User: What chemical problem does this site pose for a nanobody? The target is an anti-sigma factor antagonist from Candidatus Schekmanbacteria, possibly a single domain of it.
Target sequence: MEELNKIKKSKQGIFSIVSVSDAIVEDVASEFQKAVSESLERGEVKIILDLTSVPFISSKGLEILLEMHKESQKKGGGIKIASPSEICVDIFYATHLANSLEIYSDIESARRSFL
Starting nanobody: QVQLVESGGGLVQAGGSLRLSCAASGRTSSIVSLGWFRQAPGKERDIVAAIALRSGYIYYADSVKGRFTISRDNAKNTVYLQMNSLKPEDTAVYYCNAQTRRPDTLSAEDSWGQGTQVTVSS

Modelled complex:
Amino acid sequence: MEELNKIKKSKQGIFSIVSVSDAIVEDVASEFQKAVSESLERGEVKIILDLTSVPFISSKGLEILLEMHKESQKKGGGIKIASPSEICVDIFYATHLANSLEIYSDIESARRSFL
Amino acid sequence: QVQLVESGGGLVQAGGSLRLSCAASGRTSSIVSLGWFRQAPGKERDIVAAIALRSGYIYYADSVKGRFTISRDNAKNTVYLQMNSLKPEDTAVYYCNAQTRRPDTLSAEDSWGQGTQVTVSS
């Protein structure tokens, strides 16, 4: 089983923070999906996705993100986006995913939105 | 659907230059980003450079900043990668990527070229 070198998880109270340190494409997208799924299985349903170090997200990555967000919502939570790069923001708007996702400038703002 | 065809790869000595081209055809008006990725043997496919078409923002991987330049020709639906000061570490198959908005859903699609080999000898 491959190690999750690009994905880091941490907790702040009832929130799970998932930080990605590379473009969300191919294997990284699969590792992201696995990391979120594991959090949901443990009942950690309020997730902040930290995109500070993510230069790009592929269409597969967007599909996974939306799917995981919907699964989290079914369990009473959701995925909120923090600190996306300018390219990722453009992609979210150009693909209309910004209509389905809450996007915040930083982790603190995203954390507050759950309260 | 968008089809992508790369060209311009080859063998070059370290310190040399190559210019890659990627011609896009099909539903090109729905493209939201264009970029270049590369994959060395036994490695993951890594992002090299990308352009977000709405804003014009450009990203470069740290390993290529100052040496590689991504550009596009809107009239020809073509994206280019000018690679200068090439190093053996740049040896890889280079892939063009387009991300497109699907017209009837809130979703997107990745399109990839077949790849073009770049080999940099020492």

Expert: The site mixes greasy and charged surfaces. The target's Phe56, Ile87 and Ile91 offer nonpolar area, while its Glu26, Asp27, Glu86 and Asp90 are acids that are costly to bury without partners. A binder has to cover the former while satisfying the latter.

All structures and outcomes here are predicted by a model, and none is measured. Numbering runs sequentially along each chain, without an antibody scheme. Each round makes swaps in the template, the best binder so far.

User: What comes of glutamine in place of Ser33 in CDR1, with serine in place of Asn97 and leucine in place of Ala108 in CDR3?

Expert: Predicted binding is weaker. Gln33 reaches target Phe56 and Ile91, and Leu108 adds target Leu62. However, binder Gln99 loses target Ile91 and a hydrogen bond to target Ser59, and binder Phe37 leaves target Val25. The added bulk may displace existing contacts.

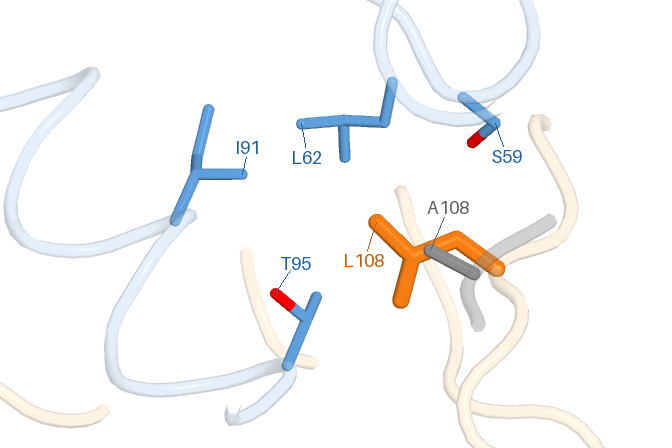
Leucine in place of Ala108 near target Ser59, Leu62 and Thr95, with the old side chain gray, the new one orange and target residues blue. Only one of the repeated predictions is pictured each time, with dashes for its possible hydrogen bonds; the text goes by what most predictions agree on, which may be fewer bonds.

User: And isoleucine in place of Leu106, in CDR3?

Expert: Predicted binding is about the same. Isoleucine still rests against target His96 and adds target Leu66, so the two isomers seem interchangeable here.

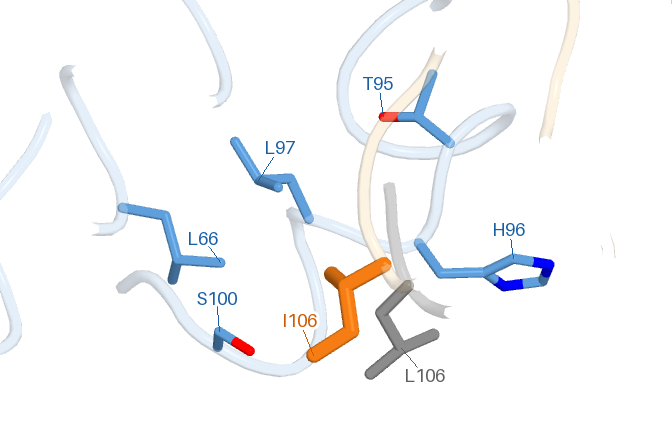
Isoleucine in place of Leu106, near target Leu66 and His96.

User: What about glutamate in place of Arg101, phenylalanine in place of Ser107 and proline in place of Asp110, all in CDR3?

Expert: These are expected to reduce affinity. The binder takes a different pose, and Glu101 lacks arginine's contact with target His96. Asp110 hydrogen-bonds to target Ser59 and the backbone of Ser59 and Lys60, which proline's side chain cannot do. Phe107 only grazes target Tyr93.

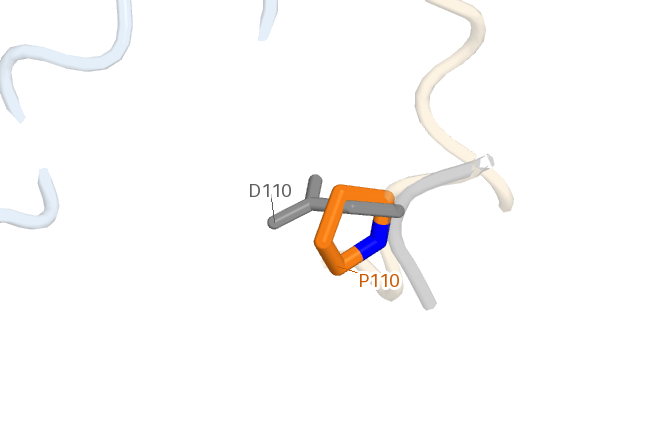
Proline in place of Asp110, with the old binder laid onto the new pose and no target residue close enough to draw.

User: How does glycine in place of Ser33 fare with tyrosine in place of Leu106?

Expert: Expected affinity hardly changes. Glycine gives up a faint touch on target Phe56, and tyrosine covers target His96 as leucine does. Binder Gln99 loses target Ile91, so that contact seems dispensable.

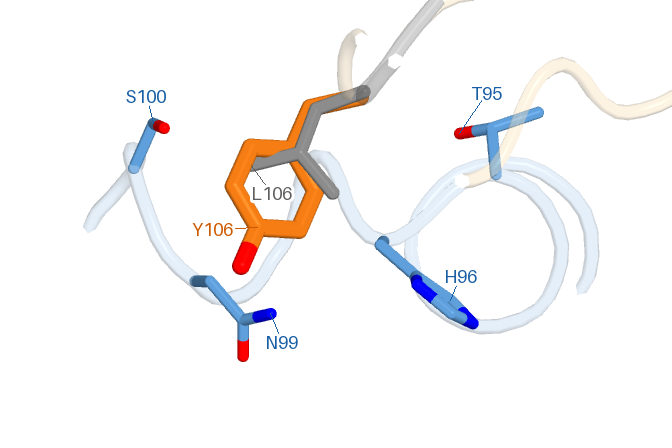
Tyrosine in place of Leu106, beside target Thr95 and His96.

User: Suppose CDR3 takes aspartate in place of Asn97, glutamine in place of Leu106 and threonine in place of Ser107?

Expert: Predicted binding stays level. Gln106 keeps target His96 and hydrogen-bonds to target Ser100, Thr107 meets target Glu63 and Leu66, and Asp97 has no steady partner. These gains may be offset by lost hydrogen bonds, from binder Ser55 to target Asp90 and binder Asp110 to target Lys60.

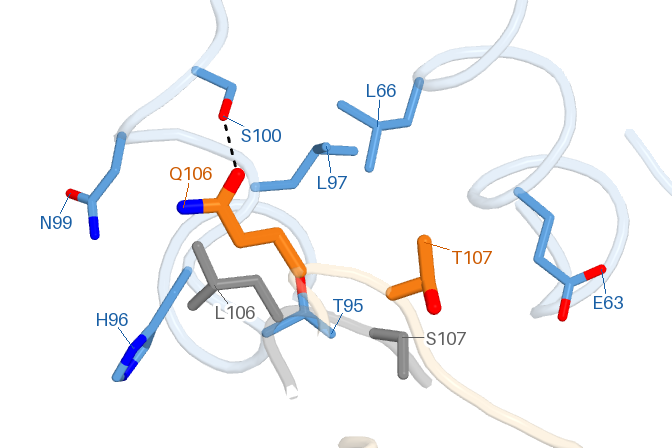
Glutamine in place of Leu106 and threonine in place of Ser107, near target Glu63, Leu66, His96 and Ser100.

User: What does threonine in place of Ser55 do in CDR2?

Expert: It leaves predicted binding much as it is. Threonine preserves serine's backbone and hydroxyl hydrogen bonds to target Asp90. Its extra contact with that acid brings no evident benefit.

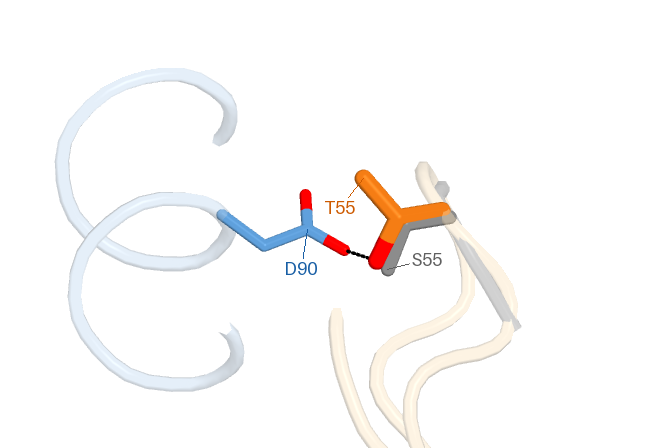
Threonine in place of Ser55, beside target Asp90.

User: And phenylalanine in place of Tyr57 in CDR2, plus asparagine in place of Arg101?

Expert: No real change in affinity is expected. Phenylalanine stays against target Glu86 but lacks the hydroxyl that bonds to it. Asn101 trades contact with target His96 for a hydrogen bond to the backbone of target Ala94. Neither original interaction looks essential.

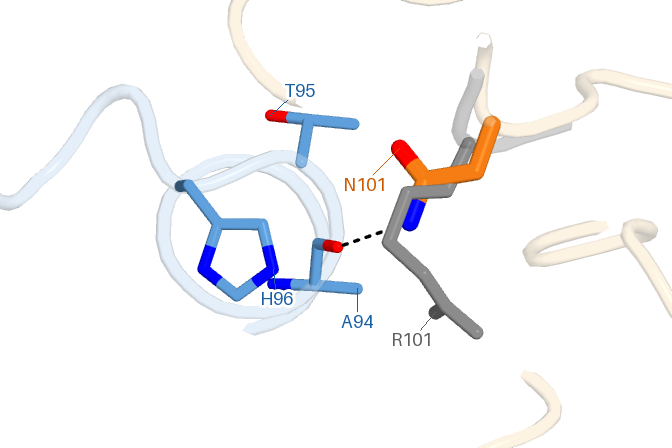
Asparagine in place of Arg101, near target Ala94, Thr95 and His96.

User: What about arginine in place of Tyr57 with glutamine in place of Asp110?

Expert: The pair is predicted to impair binding. Arg57 forms a salt bridge with target Glu86, but Gln110 abandons aspartate's hydrogen bonds to target Ser59 and Lys60 for one to target Glu26. The pose shifts, and binder Phe37 loses target Phe56. The new salt bridge apparently cannot compensate.

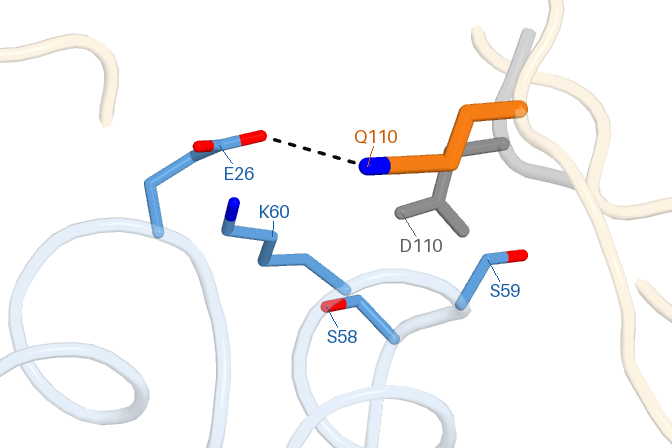
Glutamine in place of Asp110, near target Glu26, Ser59 and Lys60.

User: How about phenylalanine in place of Ser33, proline in place of Tyr57 and valine in place of Ile58?

Expert: This variant is predicted to bind more weakly. Phe33 meets target Phe56 and Ile87, Pro57 cannot hydrogen-bond to target Glu86, and Val58 stays peripheral. Binder Phe37 and Gln99 lose the same contacts as with Gln33, which hints that bulk at binder position 33 crowds the interface.

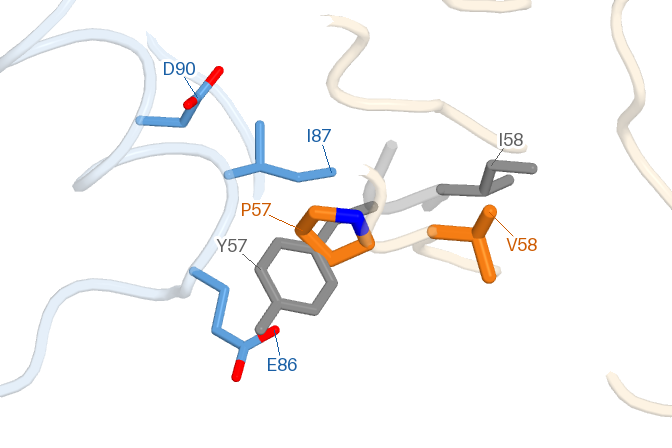
Proline in place of Tyr57 and valine in place of Ile58, near target Glu86, Ile87 and Asp90.

User: What follows from serine in place of Tyr57, leucine in place of Arg101 and glutamine in place of Ala108?

Expert: Predicted binding is essentially unchanged. Serine keeps a hydrogen bond to target Glu86, and Gln108 extends to target Leu62. Leu101 meets target Thr95 instead of His96, which binder Leu106 also leaves. Binder position 57 seems not to need a ring.

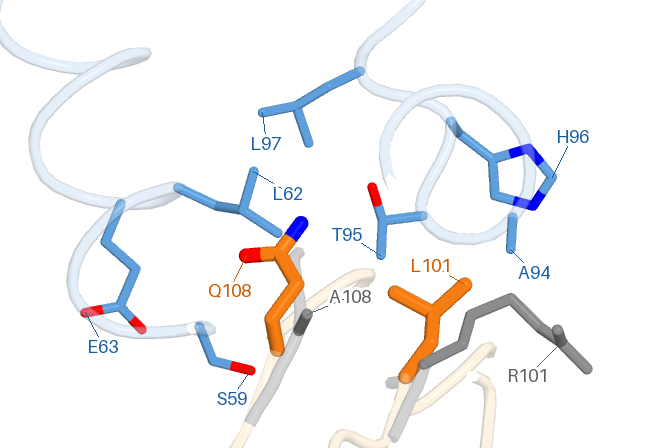
Glutamine in place of Ala108 and leucine in place of Arg101, near target Ser59, Leu62, Thr95 and His96.

User: And aspartate in place of Ala52 in CDR2, with lysine in place of Asp110?

Expert: Predicted binding is far weaker. No reliable pose emerges, so only the old contacts offer clues. Ala52 lies against target Ile87 and Asp90, where an acid would probably be repelled. Lysine cannot accept aspartate's hydrogen bonds and would bring positive charge near target Lys60. Either could be responsible.

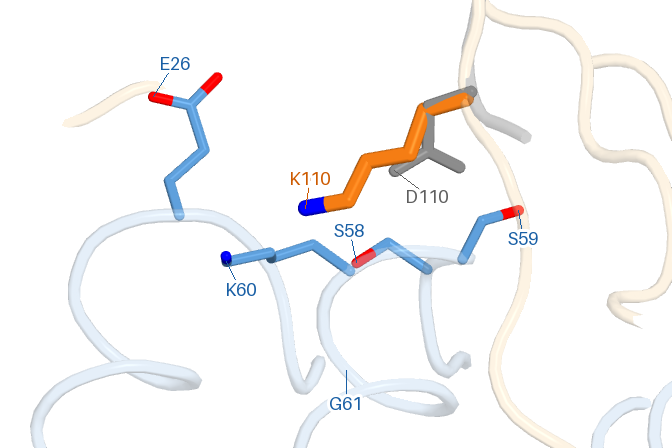
Lysine in place of Asp110, laid onto the earlier pose near target Ser58, Ser59 and Lys60.

User: What happens with glycine in place of Ser55?

Expert: It is predicted to improve binding, and this variant becomes the template. The hydroxyl's bond to target Asp90 goes, but the backbone's remains. Binder Arg54 gains target Tyr93 and binder Val32 gains target Thr95, so glycine's flexibility may let the loops settle closer.

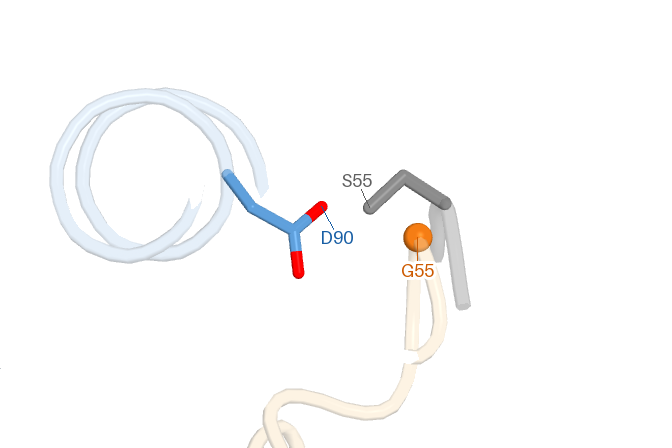
Glycine in place of Ser55, beside target Asp90.

User: And proline in place of Tyr57, on its own?

Expert: That is expected to reduce affinity. Proline touches target Glu86, Ile87 and Asp90, just as tyrosine now does, but binder Arg54 loses target Tyr93. Both variants with Pro57 fall behind, perhaps because its ring constrains the CDR2 backbone.

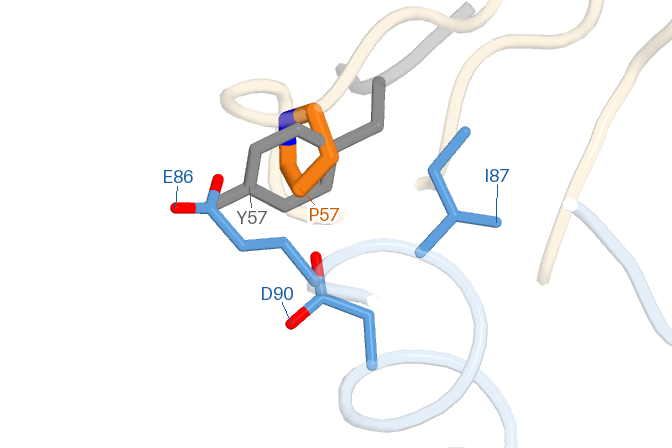
Proline in place of Tyr57, near target Glu86, Ile87 and Asp90.

User: What about proline in place of Leu53 in CDR2, arginine in place of Ser107 and asparagine in place of Asp110?

Expert: The variant is predicted to bind much more weakly, and the model cannot place it with confidence. Leu53 and Ser107 only skim the target, whereas Asp110 hydrogen-bonds to target Ser59. Losing that acid may matter, but so may a stiffened CDR2 or arginine's bulk.

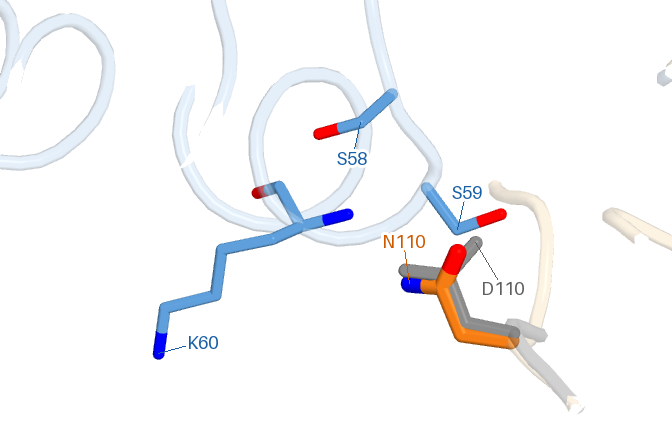
Asparagine in place of Asp110, laid onto the earlier pose near target Ser58, Ser59 and Lys60.

User: How does phenylalanine in place of Leu53 do with valine in place of Ala108?

Expert: Together they are expected to reduce affinity sharply, leaving no dependable pose. Leu53 just brushes target Asp90, and Ala108 rests on target Thr95. Those contacts do not explain the drop, especially as the larger glutamine is tolerated at binder position 108.

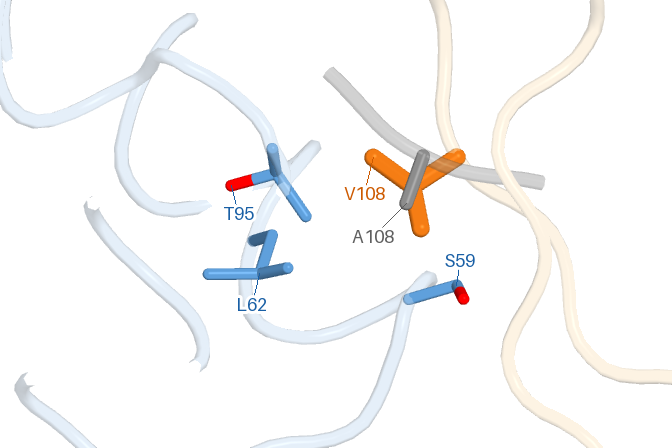
Valine in place of Ala108, near target Ser59, Leu62 and Thr95.

User: What if CDR3 has serine in place of Thr105, glutamine in place of Leu106 and glycine in place of Ser107?

Expert: Predicted binding is stronger, and all three swaps enter the template. Gln106 keeps leucine's contact with target His96 and hydrogen-bonds to its backbone and to target Ser100. Gly107 turns a glancing touch on target Thr95 into a backbone-to-backbone hydrogen bond, while Ser105 has no steady contact. Since Gln106 brings no gain in its earlier combination, it may depend on a flexible neighbor.

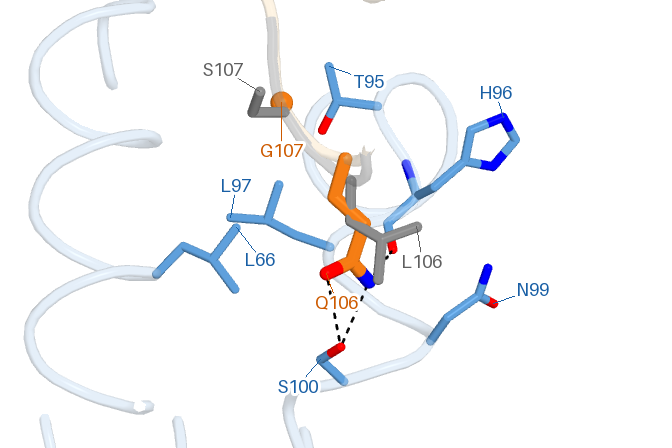
Glutamine in place of Leu106 and glycine in place of Ser107, near target Thr95, His96 and Ser100.

User: And proline in place of Gly55?

Expert: The swap is predicted to impair binding. Proline has no backbone NH to donate, and the hydrogen bond to target Asp90 disappears. Binder Arg54 also loses its own backbone bond to that acid and its contact with target Tyr93. Serine, threonine and glycine all keep the NH, which suggests it matters.

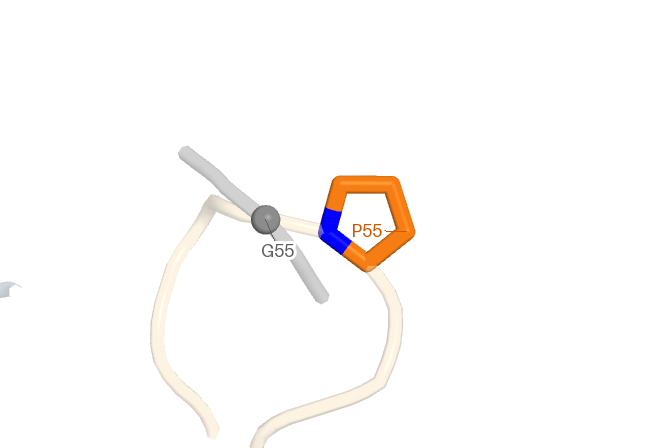
Proline in place of Gly55, with the old binder laid onto the new pose and no target residue near enough to show.

User: What about asparagine in place of Gln106 with histidine in place of Asp110?

Expert: A large loss of affinity is expected, and no convincing pose remains. Asparagine may be too short for glutamine's bonds to target His96 and Ser100. But binder position 106 tolerates varied side chains, so suspicion falls more on losing the acid beside target Ser59.

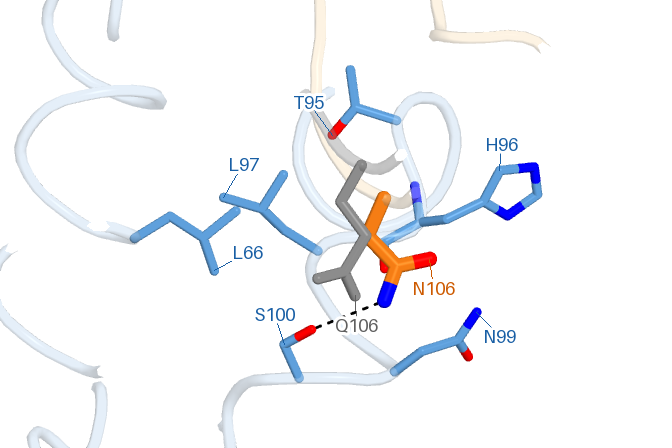
Asparagine in place of Gln106, near target Thr95, His96 and Ser100.

User: And leucine in place of Tyr57 with glutamate in place of Asp110?

Expert: This variant is predicted to bind more tightly and becomes the template. Leucine keeps target Glu86 and Ile87 but leaves Asp90. Glutamate retains the negative charge and rests against target Ser59 without aspartate's hydrogen bond, while binder Gln99 gains one to that serine's backbone. Binder Arg45 gains a salt bridge with target Glu26, binder Ser33 meets target Phe56, and binder Arg54 loses its salt bridge and backbone bond with target Asp90. Neither swap can be credited alone.

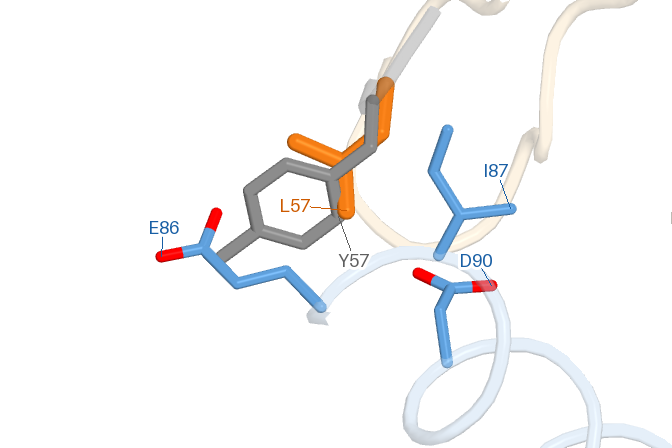
Leucine in place of Tyr57, near target Glu86, Ile87 and Asp90.

User: Which design is best overall?

Expert: That last template, whose predicted binding is far stronger than the starting nanobody's, with a confidently modelled interface. It carries Gly55, Leu57, Ser105, Gln106, Gly107 and Glu110.
Final sequence: QVQLVESGGGLVQAGGSLRLSCAASGRTSSIVSLGWFRQAPGKERDIVAAIALRGGLIYYADSVKGRFTISRDNAKNTVYLQMNSLKPEDTAVYYCNAQTRRPDSQGAEESWGQGTQVTVSS

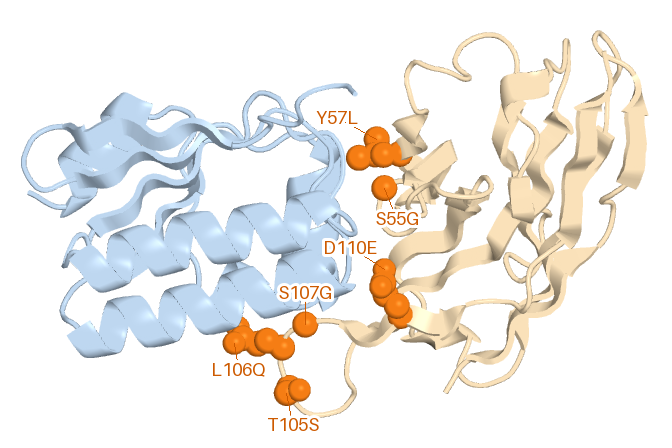
The whole final complex, with the target pale blue, the binder pale orange and side chains that differ from the start as orange spheres.

User: So what does this target want from a binder?

Expert: The predictions favor nonpolar cover and hydrogen bonds involving the backbone. Binder Ile47, Ala50 and Tyr59 cover target Phe56, binder Arg45 pairs with target Glu26, and binder Gln99 bonds to target Ile57 and Ser59, although none of those binder residues is varied here.

In CDR2, they favor a small residue at 52, glycine at 55 offering its NH to target Asp90, and leucine at 57 against target Ile87, though several side chains fit there. In CDR3, they favor glutamine at 106 with glycine at 107, bonding to target Thr95, His96 and Ser100, and an acid at 110 beside target Ser59. Every variant without that acid does worse, though always alongside other swaps.

The predictions argue most directly against proline at binder positions 55 and 57. More tentatively, they disfavor bulk at 33, replacing Leu53, and an acid at 52 facing target Asp90.